Client: How does a nanobody grip a surface made largely of small side chains? This site on profilin-1 from Caenorhabditis elegans mixes alanines, serines and prolines with a few longer polar, charged and hydrophobic residues.

The target sequence is: MSGWNAYIDTMTAAAPSIKRCAIVGAADGSVWARTEADNVFKASEEELKTFVALFNDVTQVPAKGADIEGVHYVVPRTEESLIFGKKENTGFFAVKTKSAVLIAVYEGPNEVAAQVRKAVESMQTYLNNAGY

The starting nanobody is: QVQLQESGGGLVQPGGSLRLSCAASGFTFSTYDMYWVRQAPEKGLEWVSTISYSGSNTYYKDSVKGRFTVSRDNAKNTLYLQMNSLKPEDAAQYYCAKDYDILTGYPEEFDYRGQGTQVTVSS

Predicted structure:
């Protein structure tokens, strides 16, 4: 299995403080790939469907926050294709491409968060340029 | 004034070992993920290994897995690369980096890399 799993491996190597991540379909939240084994990305199908729908209007997300893996995050900022969630020393970045949503859950200080954001945005650009 | 100083390179026989060090200053070392990259003559830069800010997560290029071990000592602001079972293809100038774009493989974020240290494997 080398398809979408290779992109998971590339993101985690680029930003090693990513604890868990996934690539899911933008339309329905279906899992295309995720971290497995001891770092299983544990979001349910129903949770992912709700989560990707946040990208239909990101301007509403800061008022209510976001849930992923059963964890509620404060969302201090969004951009047209990016949601940043924060809870204590952990957080997530989620970015939307033409066909997918990339979700990375990390732990660490603000400097690490910037490195995580760079990694997911670089993959977003790569996938968009490849037609996804 | 970010500074990175690599050391520990040298000439070894195939199958030998070297331990590289990278002394960091001018930034809060313990809050940054760190990277090892290398460059062989007439080749581009090649990612070798990545370690998270706390040291809890490590990643390796497939060709060095099981032979190389990256580590860090945040109290001493030092990054390490233990290289065992060295092969001729490992010969290169090795650099530590505070920032590296592994997704593109391009060296556009090397403003903070050090001078490097040469590893030569006689074969």
């Amino acid at each position: 299995m080398s398809g979408w799993n290779a992109y998971i491996d590339t993101m985690t190597a680029a930003a090693p403080s990513i604890k868990r991540c996934a690539i899911v379909g933008a339309a329905d939240g279906s899992v295309w790939a995720r971290t497995e084994a001891d770092n299983v990305f544990k979001a349910s199908e129903e949770e992912l469907k709700t989560f990707v729908a946040l990208f239909n209007d990101v301007t509403q997300v800061p008022a209510k926050g976001a849930d992923i893996e059963g964890v509620h995050y404060v969302v201090p900022r969004t951009e047209e294709s990016l949601i940043f969630g924060k809870k204590e020393n952990t957080g997530f970045f989620a970015v939307k491409t033409k066909s997918a949503v990339l979700i990375a859950v990390y732990e660490g200080p603000n400097e690490v968060a910037a490195q995580v954001r760079k990694a997911v945005e670089s993959m977003q650009t790569y996938l968009n340029n490849a037609g996804y | 004034q970010v500074q990175l100083q690599e050391s520990g390179g040298g000439l070894v026989q195939p199958g030998g070992s070297l331990r590289l060090s990278c002394a960091a200053s001018g930034f809060t070392f313990s809050t940054y993920d760190m990277y090892w990259v290398r460059q062989a003559p007439e080749k581009g830069l090649e990612w070798v290994s990545t370690i998270s800010y706390s040291g809890s997560n490590t990643y390796y290029k497939d060709s060095v897995k099981g032979r190389f071990t990256v580590s860090r000592d945040n109290a001493k602001n030092t990054l390490y690369l233990q290289m065992n079972s060295l092969k001729p293809e490992d010969a290169a100038q090795y650099y530590c980096a505070k920032d590296y774009d592994i997704l593109t493989g391009y060296p556009e974020e090397f403003d903070y890399r050090g001078q490097g240290t040469q590893v030569t494997v006689s074969s």

Consultant: In general, small side chains leave backbone accessible for hydrogen bonds but offer little greasy surface individually, so fit matters. All structures and binding outcomes here are computed predictions, not measurements. The starting nanobody, our first lead, has no reliably placed binding mode. Numbering is sequential along each chain, with no antibody scheme.

Client: What does serine 54 to threonine do in the binder's CDR2?

Consultant: Predicted binding is essentially unchanged. Threonine keeps the hydroxyl and adds a methyl group, but the nanobody still finds no definite position. The starting design remains the current lead.

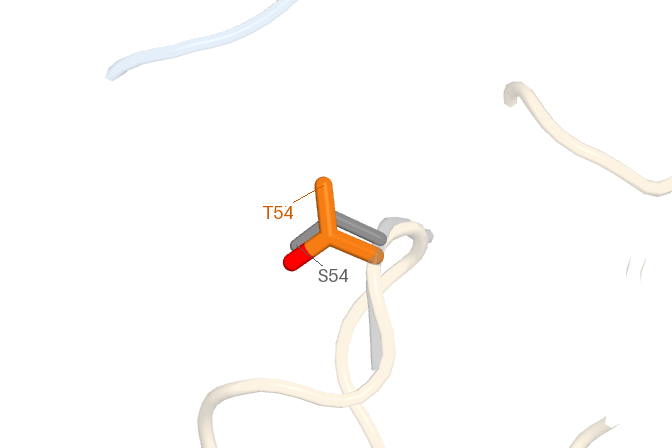
Serine 54 to threonine, with the old side chain gray and the new one orange; target residues, blue in other close-ups, are too distant to appear. Throughout, dashed lines are the polar contacts of just the one model drawn; the discussion ignores those that don't recur across predictions.

Client: What about threonine 104 to arginine, proline 107 to phenylalanine and glutamate 108 to glycine, all in CDR3?

Consultant: This mutant fares just as poorly in the prediction. The loop's charge and flexibility are altered, yet no dependable interface emerges to interpret. None of these mutations is kept.

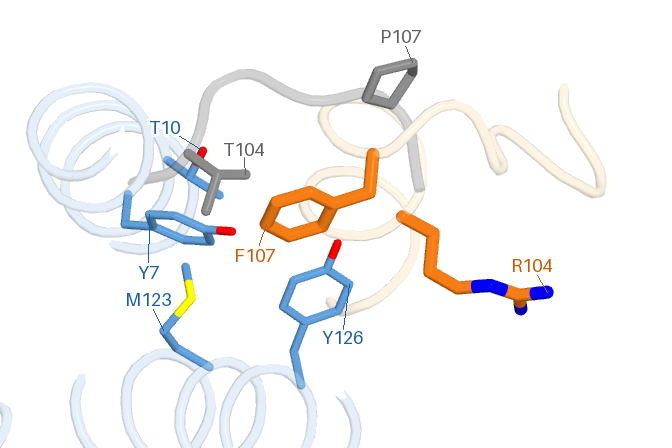
Proline 107 to phenylalanine and threonine 104 to arginine, with the old binder overlaid on the new pose and target Tyr7, Thr10, Met123 and Tyr126 drawn.

Client: And aspartate 99 to tryptophan, also in CDR3?

Consultant: Predicted binding is greatly improved. The nanobody now adopts a defined position, with its Trp99 lying against target Gln115, Lys118 and Ala119. The broad indole ring probably covers the alanine and the aliphatic parts of its helical neighbours, whereas aspartate is short and costly to bury. This mutant becomes the current lead.

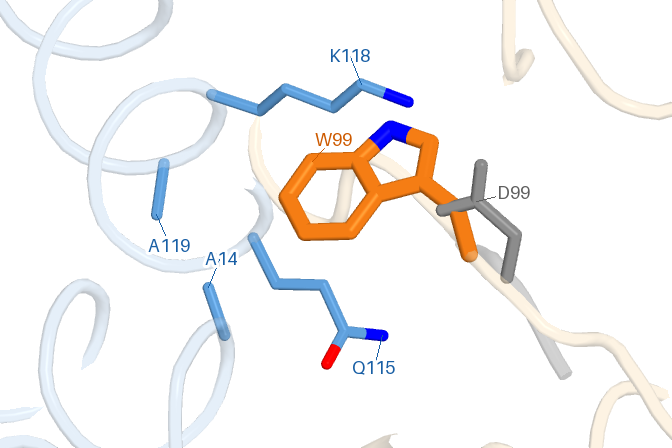
Aspartate 99 to tryptophan, with target Ala14, Gln115, Lys118 and Ala119.

Client: Suppose we combine tryptophan 99 to aspartate, proline 107 to tyrosine and glutamate 108 to glycine?

Consultant: That comes out far behind in the prediction. The ring's packing on the target helix disappears, along with any clear binding mode. Binder Pro107 and Glu108 have no stable target contacts to lose, so removing Trp99 is the likeliest cause, although it is not isolated here. The current lead stands.

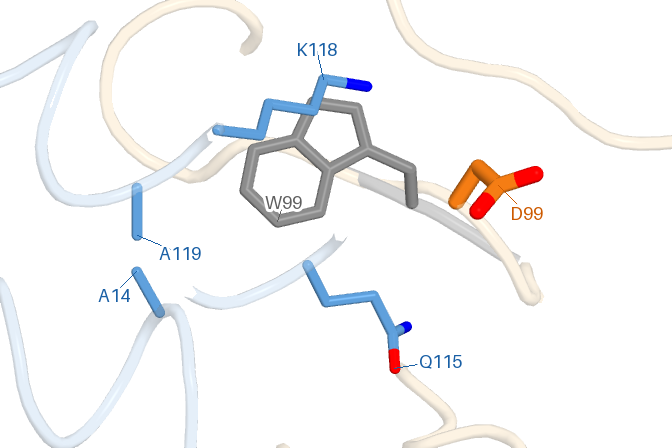
Tryptophan 99 to aspartate, with target Ala14, Gln115, Lys118 and Ala119.

Client: How about tyrosine 106 to serine, proline 107 to phenylalanine and glutamate 109 to aspartate in CDR3?

Consultant: Predicted affinity stays about the same. Binder positions 106 and 107 make no lasting target contact before or after. The salt bridge from binder Glu109 to target Lys118 is lost with the shorter aspartate, while binder Phe110 comes to rest against that lysine, perhaps compensating. The mutant is not carried forward.

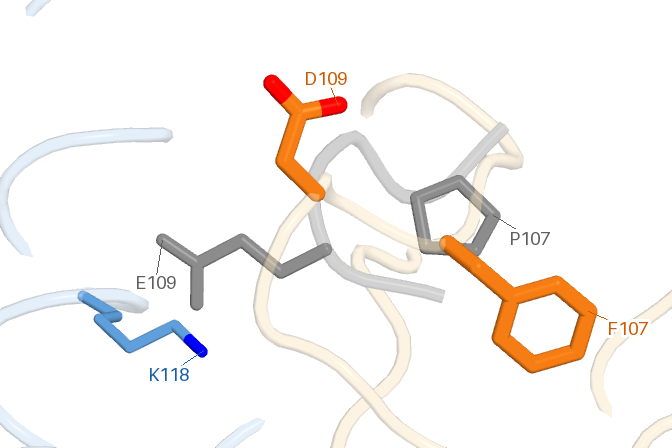
Glutamate 109 to aspartate and proline 107 to phenylalanine, with target Lys118.

Client: What happens with serine 54 to threonine, tyrosine 106 to serine and tyrosine 112 to serine?

Consultant: Predicted affinity increases greatly, and all three join the current lead. The contacts do not explain it: neither position 54 in CDR2 nor positions 106 and 112 in CDR3 consistently touch the target, with old or new side chains. Replacing large aromatics might let CDR3 settle differently, but no single mutation can take the credit.

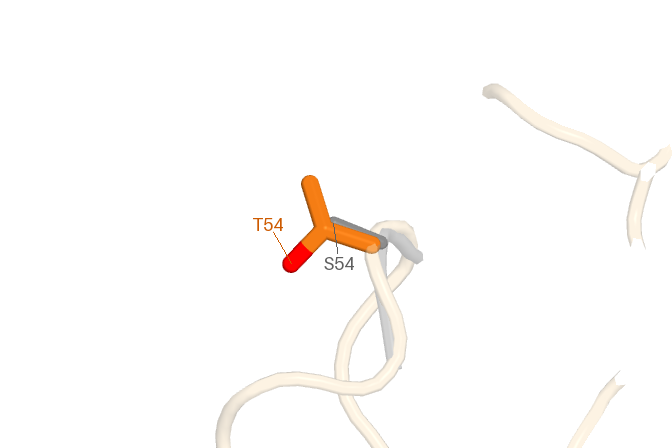
Serine 54 to threonine, with no target residue near enough to draw.

Client: And aspartate 101 to proline in CDR3, with proline 107 to phenylalanine and glutamate 108 to glycine?

Consultant: The calculation strongly disfavors it, so the current lead stays. Binder Asp101 hydrogen-bonds to target Ser122, while Pro101 has no regular partner on the target. Proline lacks a polar side chain and constrains the backbone, either of which could hurt. The other two positions remain without persistent contacts.

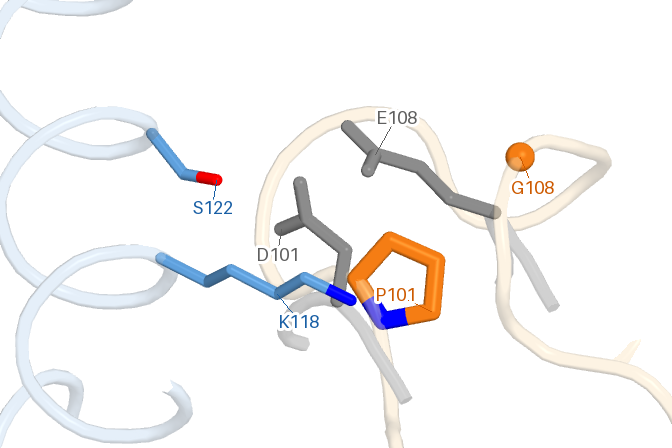
Aspartate 101 to proline and glutamate 108 to glycine, with target Lys118 and Ser122.

Client: What does aspartate 101 to asparagine do?

Consultant: It leaves predicted binding about level and is not adopted. Binder Asn101 keeps the hydrogen bond to target Ser122, suggesting that this contact needs no charge. Elsewhere, binder Asp111 replaces Glu109 as the salt-bridge partner of target Lys118, and binder Leu103 loses its contact with target Thr10.

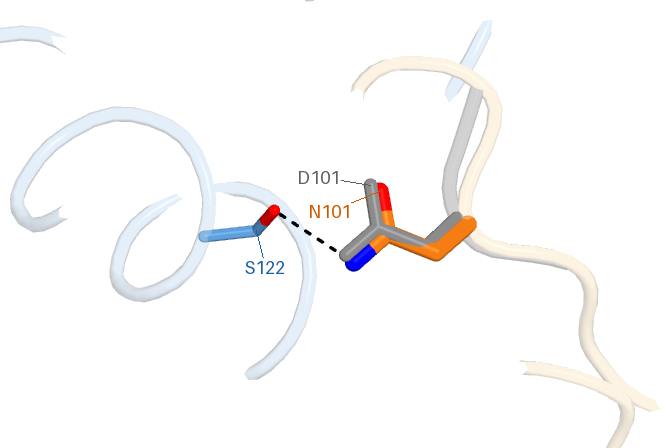
Aspartate 101 to asparagine, with target Ser122.

Client: And glutamate 108 to glycine alone?

Consultant: The prediction shows no real change, and the current lead is retained. Neither residue engages the target steadily. Binder Leu103 leaves target Thr10, and binder Glu109 loses its bridge to target Lys118, so those contacts appear dispensable in this setting.

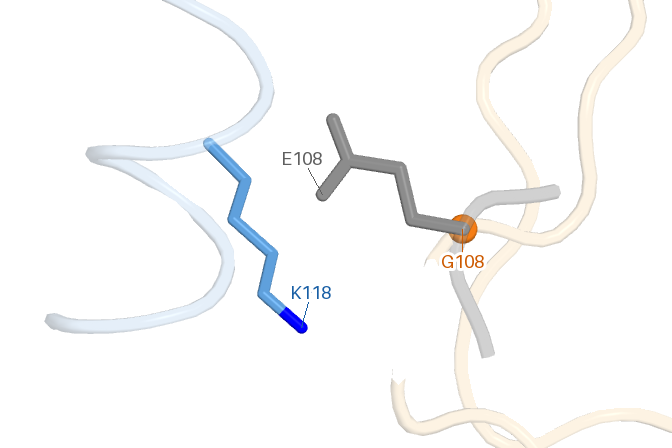
Glutamate 108 to glycine, with target Lys118.

Client: And proline 107 to phenylalanine alone?

Consultant: This mutant comes out ahead in the prediction and becomes the current lead. Neither side chain has a sustained target contact, so the benefit may be indirect, perhaps through loop shape. The earlier combinations containing it show no gain, so context seems to matter. It also points to Pro101 as the likely liability in that triple mutant, since neither companion mutation hurts alone.

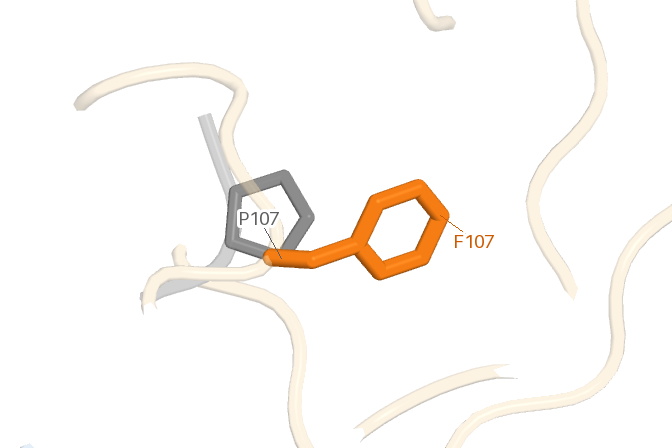
Proline 107 to phenylalanine, with no target residue close enough to show.

Client: What about threonine 104 to serine?

Consultant: Predicted binding is about unchanged. Binder Thr104 only grazes target Ser122; with serine that touch disappears, as does the packing of binder Leu103 on the same residue. The methyl group seems to contribute little, and the current lead keeps threonine.

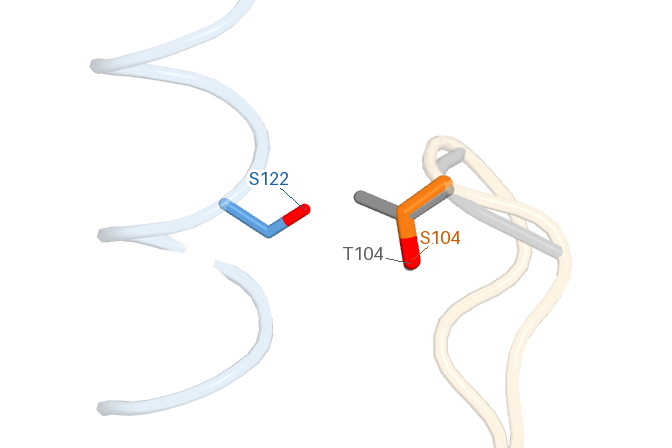
Threonine 104 to serine, with target Ser122.

Client: How does tyrosine 100 to leucine in CDR3 fare with glutamate 108 to glycine?

Consultant: Predicted affinity decreases sharply, so both are dropped. Neither residue at binder position 100 holds a target contact, and glycine removes Glu108's faint touch on target Lys118. The wider interface shifts, however. Binder Tyr32 leaves target Gln115 and binder Trp99 leaves target Ala119, while binder Asp33, Tyr35 and Thr50 gain packing on target Gln115, Ala14 and Ala13, respectively. Tyr100 may brace the loop, but this pair does not isolate it, and glycine's harmless result comes from an earlier lead.

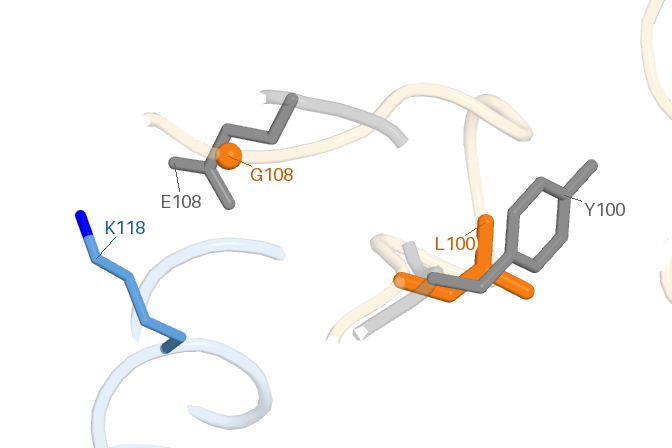
Glutamate 108 to glycine and tyrosine 100 to leucine, with target Lys118.

Client: What about aspartate 33 to methionine in CDR1, with threonine 50 to leucine in CDR2?

Consultant: Predicted binding is greatly reduced, and neither is kept. In the current lead, binder Asp33 hydrogen-bonds to the side chain and backbone of target Ser17, and through its own backbone to target Gln115. Binder Thr50 hydrogen-bonds to the backbone of target Ala13, and both sit against target Pro16. The mutant has no trustworthy placement. Larger nonpolar side chains probably crowd this patch and leave its polar groups unsatisfied, though their separate effects are unknown.

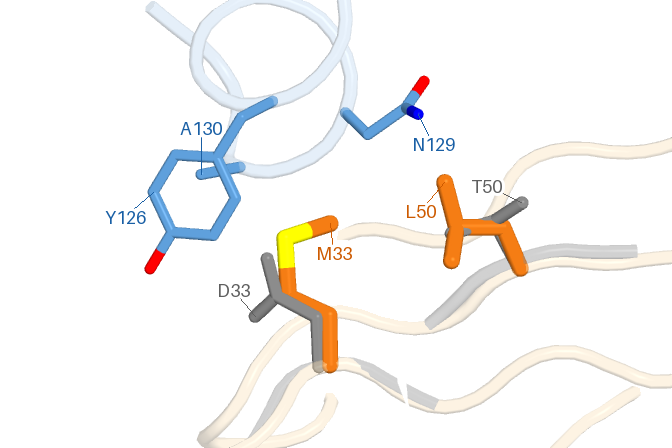
Aspartate 33 to methionine and threonine 50 to leucine, with the old binder overlaid on the new pose and target Tyr126, Asn129 and Ala130 drawn.

Client: And glutamate 108 to alanine?

Consultant: It is slightly disfavored by the calculation, so glutamate stays. Alanine loses the glancing contact with target Lys118, and perhaps a weak charge attraction. That would fit glycine being tolerated in the earlier lead, where binder Glu108 has no steady contact.

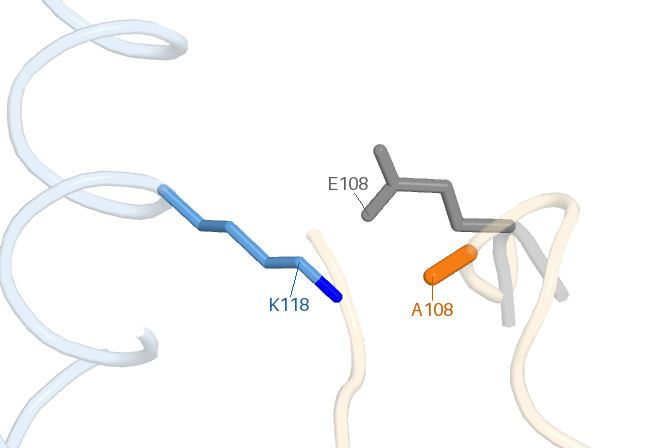
Glutamate 108 to alanine, with target Lys118.

Client: Which design is best overall?

Consultant: The one carrying serine 54 to threonine, aspartate 99 to tryptophan, tyrosine 106 to serine, proline 107 to phenylalanine and tyrosine 112 to serine. Its predicted binding is far better than the start's, with a confidently modelled interface.

Its sequence is: QVQLQESGGGLVQPGGSLRLSCAASGFTFSTYDMYWVRQAPEKGLEWVSTISYTGSNTYYKDSVKGRFTVSRDNAKNTLYLQMNSLKPEDAAQYYCAKWYDILTGSFEEFDSRGQGTQVTVSS

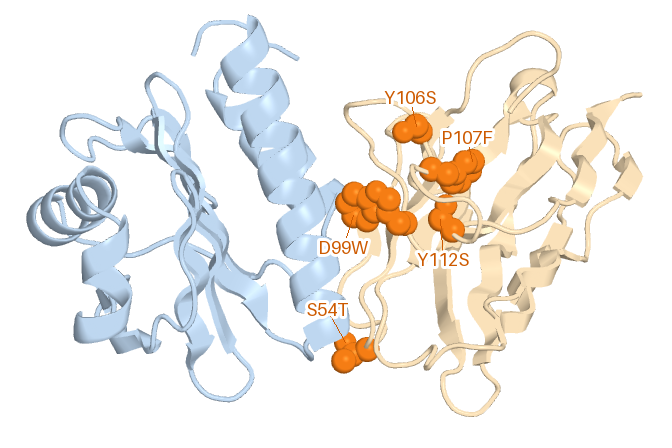
The final complex, with the target pale blue, the binder pale orange and side chains that differ from the start as orange spheres.

Client: So what does this target want from a binder?

Consultant: The predictions favor a large aromatic, tryptophan, at binder position 99, against target Gln115, Lys118 and Ala119. They also favor compact hydrogen-bonding residues: binder Asp33 and Thr50 beside target Ala13, Pro16 and Ser17, and aspartate or asparagine at binder position 101, facing target Ser122.

Further modelled packing, untested by mutation, puts binder Tyr32 on target Glu111 and Gln115, binder Tyr53 around target Pro109, binder Tyr59 and Ile102 around target Ala13, and binder Leu103 against target Met123 and Tyr126.

Away from direct contact, the calculation favors binder Phe107 and the set of Thr54, Ser106 and Ser112, and it mildly prefers glutamate to alanine at 108. It argues against aspartate at 99 and, on evidence from combined mutations, against proline at 101, leucine at 100 and bulky nonpolar residues at 33 and 50 together.